The target is a sulfurtransferase from a Magnetococcales bacterium.

Target sequence: MNAVTAQELKSLINQSGVVLLDVREDEEVQKRPFEGVNLIHIPMQQVPANLKLLEDYKQIVVACVVGGRSAHVCEFLNTQGFDNVSNLIGGITAWEEQ

Starting nanobody, numbered sequentially along the chain: QVQLVESGGGSVQAGGSLRLSCAASGSTSGINIIGWYRQAPGKQRELVAAIRSDGRISYADFVKGRFTISRDNAKNTVYLQMNSLKPEDTAVYYCKAVKRLGGTPGISSHYWGQGTQVTVSS

The two are predicted to dock like this:
Amino acid sequence: MNAVTAQELKSLINQSGVVLLDVREDEEVQKRPFEGVNLIHIPMQQVPANLKLLEDYKQIVVACVVGGRSAHVCEFLNTQGFDNVSNLIGGITAWEEQ
Amino acid sequence: QVQLVESGGGSVQAGGSLRLSCAASGSTSGINIIGWYRQAPGKQRELVAAIRSDGRISYADFVKGRFTISRDNAKNTVYLQMNSLKPEDTAVYYCKAVKRLGGTPGISSHYWGQGTQVTVSS
């Protein structure tokens, strides 16, 4: 499972063990939060030092503004042995359009 | 994980009062901000009131002294006392918590409750 749409995330996000990982910078999150979505926020550059925080999830959906940074984070997590990560297609921009 | 459960919503006449409760459960240590947001139909969700772990409180300008946020640390519960309610206060009220992780600034978890309906009739 490599990517999900905002519509698919809407169905997934309430399931047990599913988390949204927001990899945007602090300022971006403050300006445009994912409203009503439970999430973990780790800026992209901090992800390598914080893998332990991600170990216990069934599925991790990674998001940024439009999907570029989060795609790179997904690839990195795959190299670290996470096979349960998906990129949010279109990021928060697509999420807000629902 | 943190679960937030709101209660205390309902219907009230203008000028009336309601007290909302938000009970937090699960791994609640590390919550540094908890508070209330509201969303009326067709409008964006907006901050109503928040309380920090150090006791500092913020209110939105529209509150104008009508609402009071408080916390019972023994019960892991945050309250919103809403007085002098107006029809424009009609909305779904959501509890939100922000939990600091790992001691590094900027790394956090964000949790929302499912919401409780407040309806104020004229």
């Amino acid at each position: 499972m490599n990517a999900v749409t905002a519509q698919e995330l809407k169905s997934l996000i309430n399931q047990s063990g599913v988390v949204l990982l927001d990899v945007r910078e602090d300022e971006e999150v403050q300006k445009r939060p994912f409203e009503g979505v439970n999430l973990i926020h780790i800026p992209m550059q901090q992800v390598p030092a914080n893998l332990k925080l991600l170990e216990d999830y069934k599925q991790i959906v990674v998001a940024c503004v439009v999907g570029g940074r989060s795609a790179h984070v997904c690839e990195f997590l795959n190299t670290q042995g996470f096979d349960n990560v998906s990129n949010l297609i279109g990021g928060i921009t697509a999420w807000e359009e629902q | 994980q943190v679960q937030l459960v709101e209660s205390g919503g309902g219907s009230v006449q203008a000028g009336g009062s309601l007290r909302l409760s938000c009970a937090a459960s699960g791994s609640t240590s590390g919550i540094n901000i908890i508070g209330w947001y509201r969303q009326a139909p067709g409008k964006q969700r907006e901050l109503v009131a928040a309380i920090r772990s150090d006791g500092r409180i913020s209110y939105a300008d529209f509150v104008k002294g009508r609402f009071t946020i408080s916390r019972d640390n023994a019960k892991n519960t945050v309250y919103l006392q809403m007085n002098s309610l107006k029809p424009e206060d009609t909305a779904v009220y959501y509890c939100k918590a922000v939990k600091r992780l790992g001691g590094t600034p900027g790394i956090s978890s964000h949790y929302w409750g499912q919401g409780t309906q407040v309806t104020v009739s004229s």

Every structure and effect on binding here is a model's informed guess, and none has been measured.

The thing to know about G106S with S108T, both in CDR3, is that the pair is predicted to strengthen the interaction. G106 makes a backbone hydrogen bond to target H41, whereas S106 hydrogen-bonds to target D26, a natural partner for a hydroxyl. T108 keeps the serine's backbone-to-backbone bond with target H41. The D26 bond may explain the gain, though neither mutation is tested alone. This mutant becomes the parent.

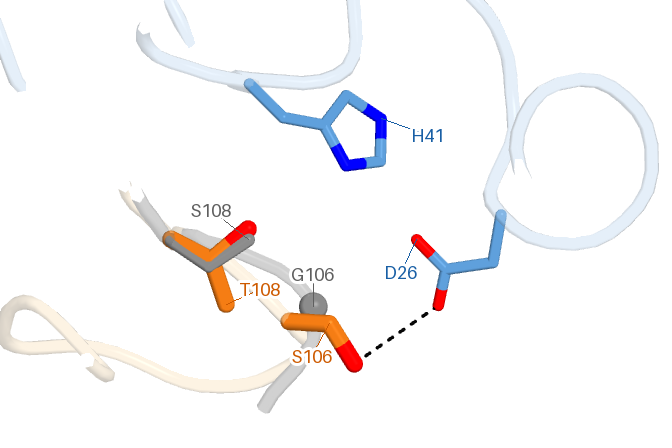
G106S and S108T beside target D26 and H41, with old side chains gray, new ones orange and target residues blue. These views use one predicted model apiece and draw its polar contacts as dashes; the discussion ignores those that don't recur across predictions.

When it comes to S106R, I107L and H110L, predicted binding gets much worse. In the parent, S106 bonds to target D26, I107 rests against target I42, Q46 and N50, and H110 pairs its backbone with target L39. The mutant cannot be placed reliably, so the damage is hard to assign.

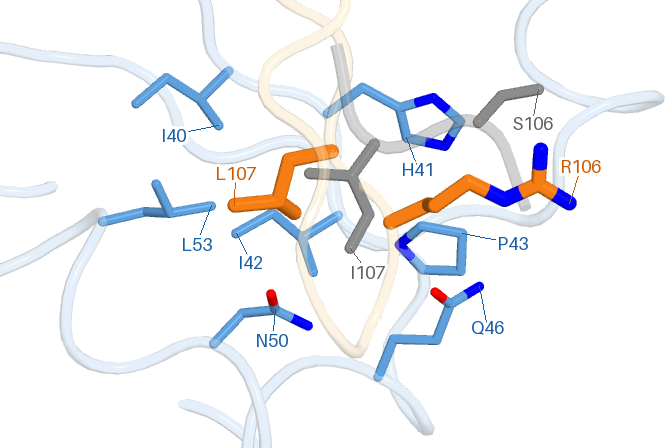
I107L and S106R on the parent's pose, near target I42, Q46 and N50.

Mutant L101N/T108K/S109G behaves as a severely compromised binder in the model, with no dependable placement. Asparagine replaces a leucine that grazes hydrophobic target I40 and L53, while glycine may loosen the backbone next to the bond with target H41.

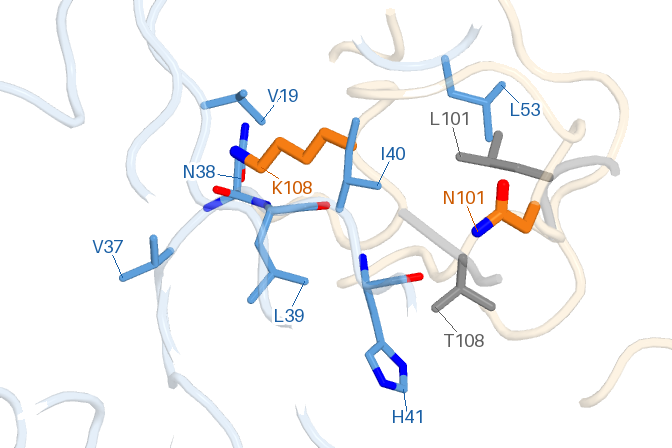
L101N and T108K on the parent's pose, near target I40, H41 and L53.

Introducing T104S, S106G and S109A is expected to lower binding sharply, and the docking becomes uncertain. The parent's T104 only brushes target Q46, and its S109 brushes target L39 and I40. Glycine removes the hydroxyl facing target D26, which may contribute.

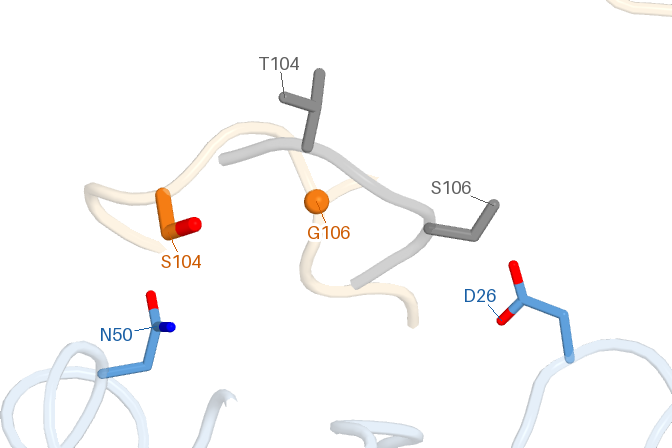
S106G and T104S on the parent's pose, near target D26 and N50.

T108I with S109K greatly weakens the computed interaction, leaving no trustworthy pose. Both side chains grow where the binder's backbone runs close to target L39, I40 and H41, so crowding is plausible.

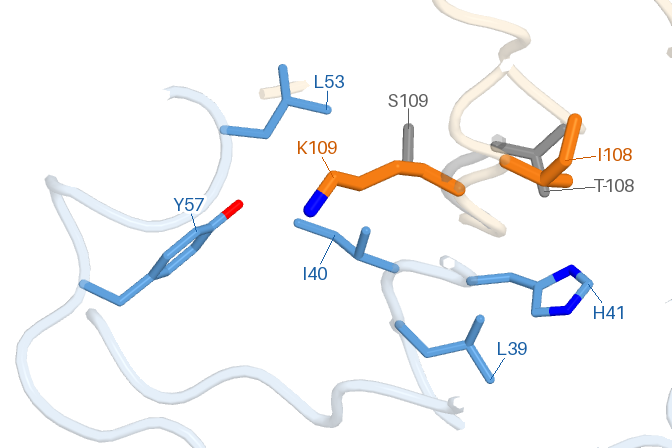
T108I and S109K on the parent's pose, near target L39, I40 and H41.

With V98I and T108S, predicted binding gets much worse. The nanobody docks differently: S108 gives up the backbone bond to target H41 and skims target D26 and Q30, while I98 grazes H41 where valine had no stable contact. Serine supports that bond in the starting design, so its chemistry alone does not explain the shift.

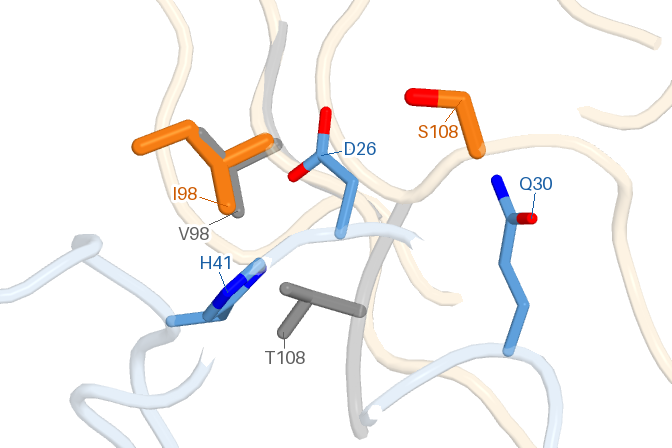
T108S and V98I near target D26, Q30 and H41, with the parent laid onto the new pose.

Mutant G102S/I107V behaves as an improved binder in the model. S102 lightly touches target N50, where glycine had no steady partner. V107 stays against target I42 and N50 but lets go of Q46, and framework W112 gains a hydrogen bond to the backbone of target F34. A shorter hydrophobic side chain may let the loop settle better, although the serine could equally be responsible. This is the new parent.

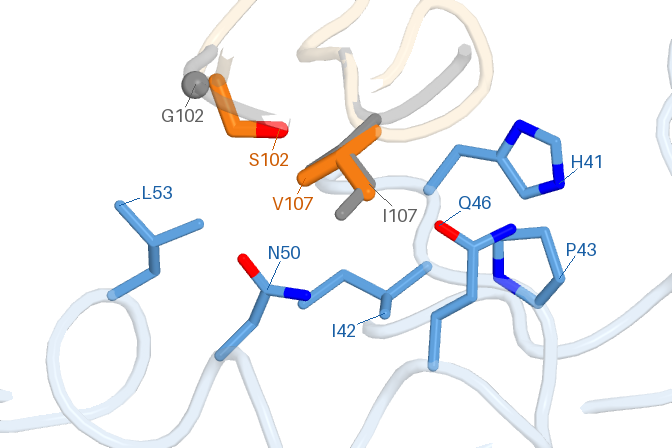
I107V and G102S beside target I42, Q46 and N50.

Introducing T104S and S109A is predicted to lower binding steeply. The pose changes, and the light contacts of binder 104 with target Q46 and binder 109 with target L39 and I40 disappear. Such faint contacts do not readily explain so large a loss.

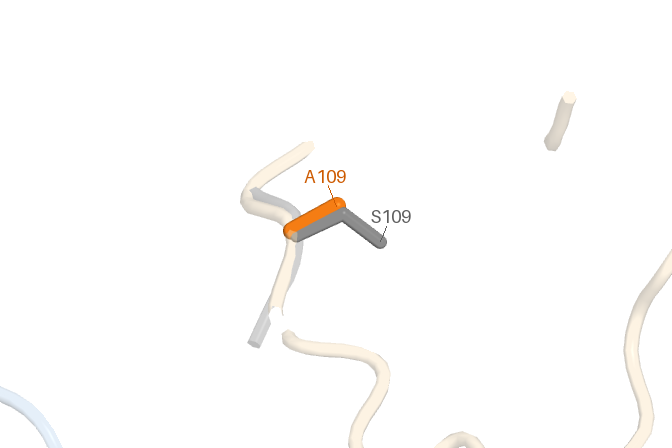
S109A, with the parent laid onto the new pose and no target residue close enough to draw.

The thing to know about V107D with Y111T is that it greatly weakens the modelled interaction. The binder shifts, D107 trades the valine's seat on target I42 and N50 for a glancing contact with target Q30, and T111 loses the tyrosine's contact with target N38. A carboxylate probably suits the hydrophobic I42 poorly.

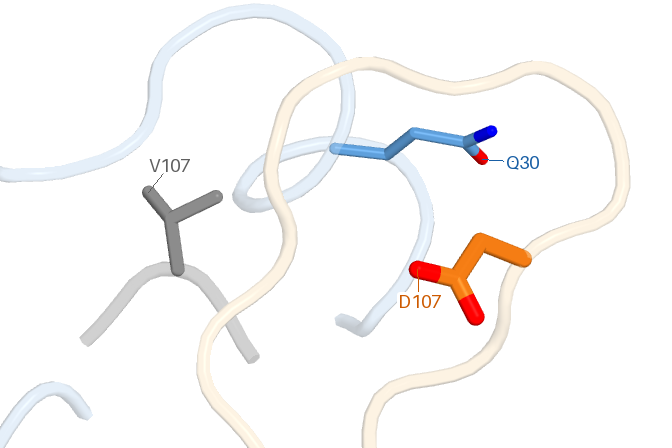
V107D near target Q30, with the parent laid onto the new pose.

When it comes to K96N, S102R and S109R, expected binding falls a long way, and no convincing complex emerges. The original residues only graze the target, at P33, N50 and L39/I40 respectively. Long, charged arginines may be hard to accommodate in place of serines.

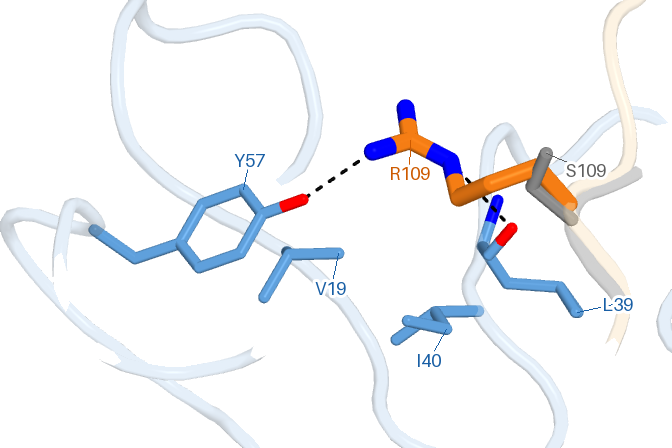
S109R near target V19, L39, I40 and Y57.

Mutant L101W/V107K is modelled as a far poorer binder, with its position unresolved. In the parent, L101 lies against target I40 and L53, and V107 against target I42 and N50. Bulk at one site and charge at the other could each spoil this largely hydrophobic fit.

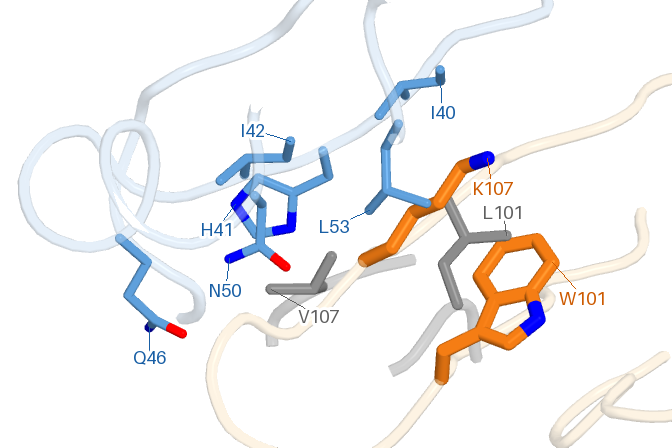
V107K and L101W on the parent's pose, near target I40, I42, N50 and L53.

Introducing T108V and S109V is expected to cut binding heavily, and the placement is unreliable. Valine could in principle keep the backbone bond to target H41 and suit target L39 and I40, so these contacts do not explain the result. The lost hydroxyls may matter to the loop's shape.

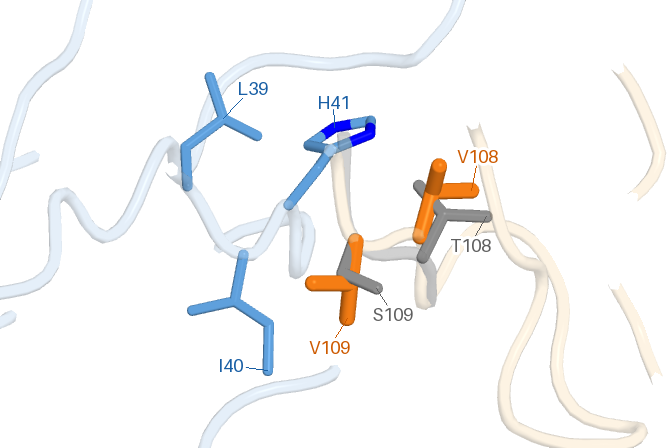
T108V and S109V beside target L39, I40 and H41.

L101F with Y111A greatly weakens the predicted interaction. The binder takes another pose, in which F101 has left target I40 and L53 and A111 has left target N38. Alanine strips away the tyrosine's broad surface, and phenylalanine may fit the leucine's space badly.

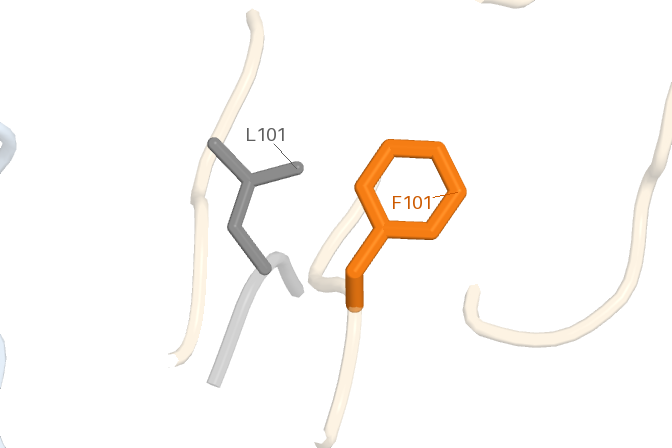
L101F, with the parent laid onto the new pose and no target residue close enough to draw.

With T108S and Y111G, computed binding gets much worse, and the model cannot settle on a pose. Glycine removes the ring lying against target N38, and both mutations may add flexibility to the stretch that pairs with the target's strand.

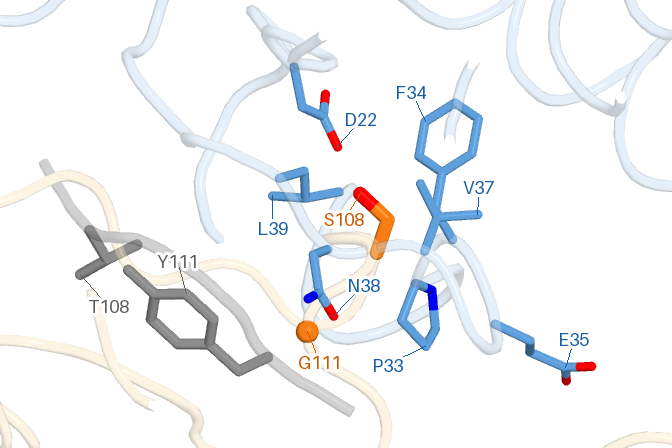
T108S and Y111G on the parent's pose, near target V37, N38 and L39.

Mutant L101F/T108N/S109N behaves as a badly compromised binder in the prediction. In a different pose, F101 moves from target I40 and L53 to V29 and P33, N108 swaps the backbone bond with target H41 for a hydrogen bond to Q30, and N109 skims H41 instead of L39 and I40. These new contacts apparently cannot replace the original strand pairing.

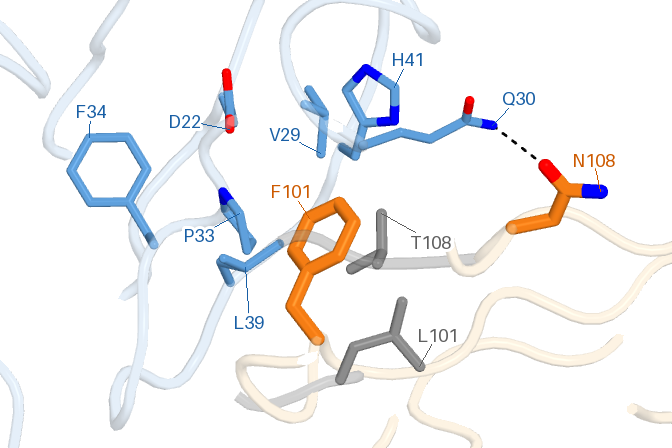
L101F and T108N near target V29, Q30 and P33, with the parent laid onto the new pose.

Introducing V107R and S109T is predicted to lower binding markedly, with no credible docking. Arginine, like aspartate and lysine before it, brings charge to the site facing target I42. Threonine adds a branch beside target L39 and I40, which may also cost something.

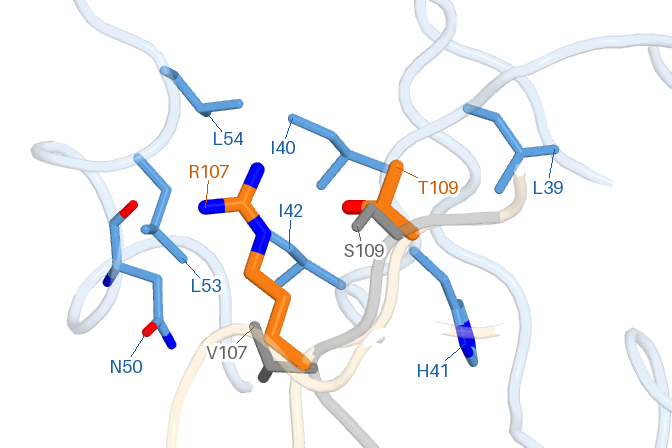
V107R and S109T on the parent's pose, near target L39, I40, I42 and N50.

The thing to know about S106H with S109V is that it greatly weakens the expected interaction. The parent's S106 bonds to target D26, makes a backbone bond to H41 and rests on P43; H106 instead leans on target Q46. V109 still grazes target L39 and I40, but binder L101 loses target I40. New contacts of binder Y37, Q39 and V107 with target P33, E35 and L53, respectively, do not compensate. Histidine is probably too large for the serine's niche.

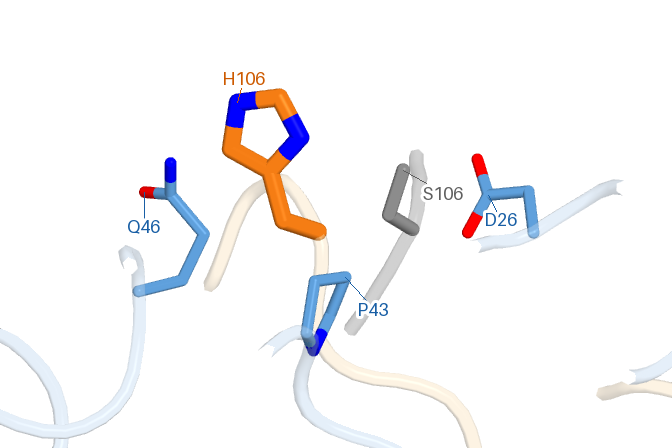
S106H beside target D26, P43 and Q46.

When it comes to I34V in CDR1, together with V98I and S109A, predicted binding gets far worse and the pose is uncertain. Binder I34 and V98 have no lasting target contact, and S109 has only light ones, so the interface offers no clear explanation. S109A recurs in large losses, but is never tested alone.

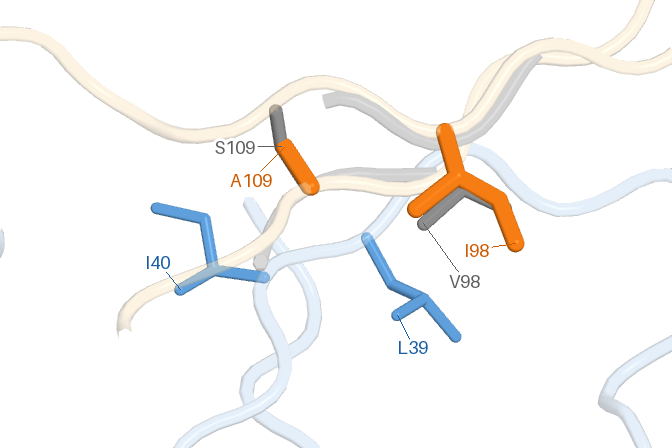
S109A and V98I on the parent's pose, near target L39 and I40.

Mutant R56S/I57T/T104S behaves as an improved binder in the model and is carried forward. S104 hydrogen-bonds to target Q46, which threonine only brushed, while CDR2 positions 56 and 57 have no steady target contact before or after. The new bond may help, but indirect CDR2 effects cannot be excluded. Both earlier mutants with T104S also carried S109A, which adds to the suspicion on that alanine.

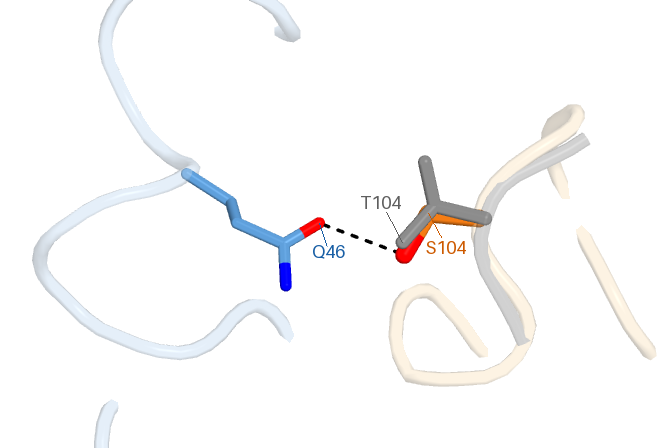
T104S beside target Q46.

This mutant is the best design overall. It carries R56S, I57T, G102S, T104S, G106S, I107V and S108T, has a confidently modelled interface, and is predicted to bind far better than the start.

Final sequence: QVQLVESGGGSVQAGGSLRLSCAASGSTSGINIIGWYRQAPGKQRELVAAIRSDGSTSYADFVKGRFTISRDNAKNTVYLQMNSLKPEDTAVYYCKAVKRLSGSPSVTSHYWGQGTQVTVSS

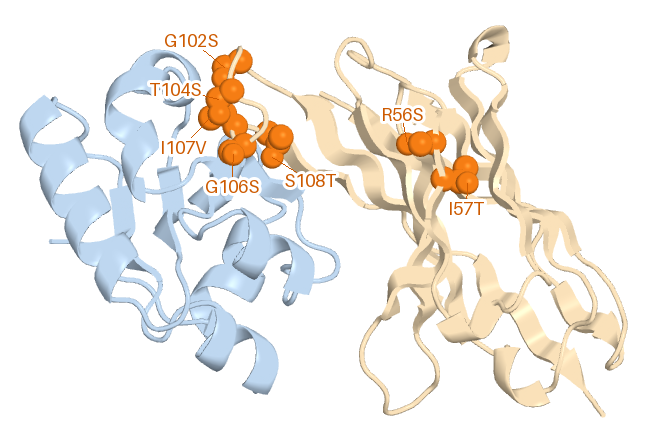
The whole final complex, with the target pale blue, the binder pale orange and side chains that differ from the start as orange spheres.

The predictions favor a CDR3 that lies along the target's strand from N38 to I42, with binder T108 and H110 pairing backbones with target H41 and L39. Modest hydrophobic side chains suit the neighboring surface: L101 against target I40 and L53, and V107 against target I42, Q46 and N50. Small hydroxyl residues suit the polar partners, with S106 bonding to target D26 and S104 to Q46. Aromatic binder residues cover the other end, Y111 on target N38 and W112 along F34 to N38, while framework R45 holds target E35.

The predictions disfavor mutants with charge at binder 107, large side chains at 106, aromatic or polar replacements for L101, or small replacements for Y111. They also favor keeping T108 and S109: every mutant that alters S109 fares much worse, despite its faint contacts. Since mutations always come in groups, these preferences are inferences from recurring patterns.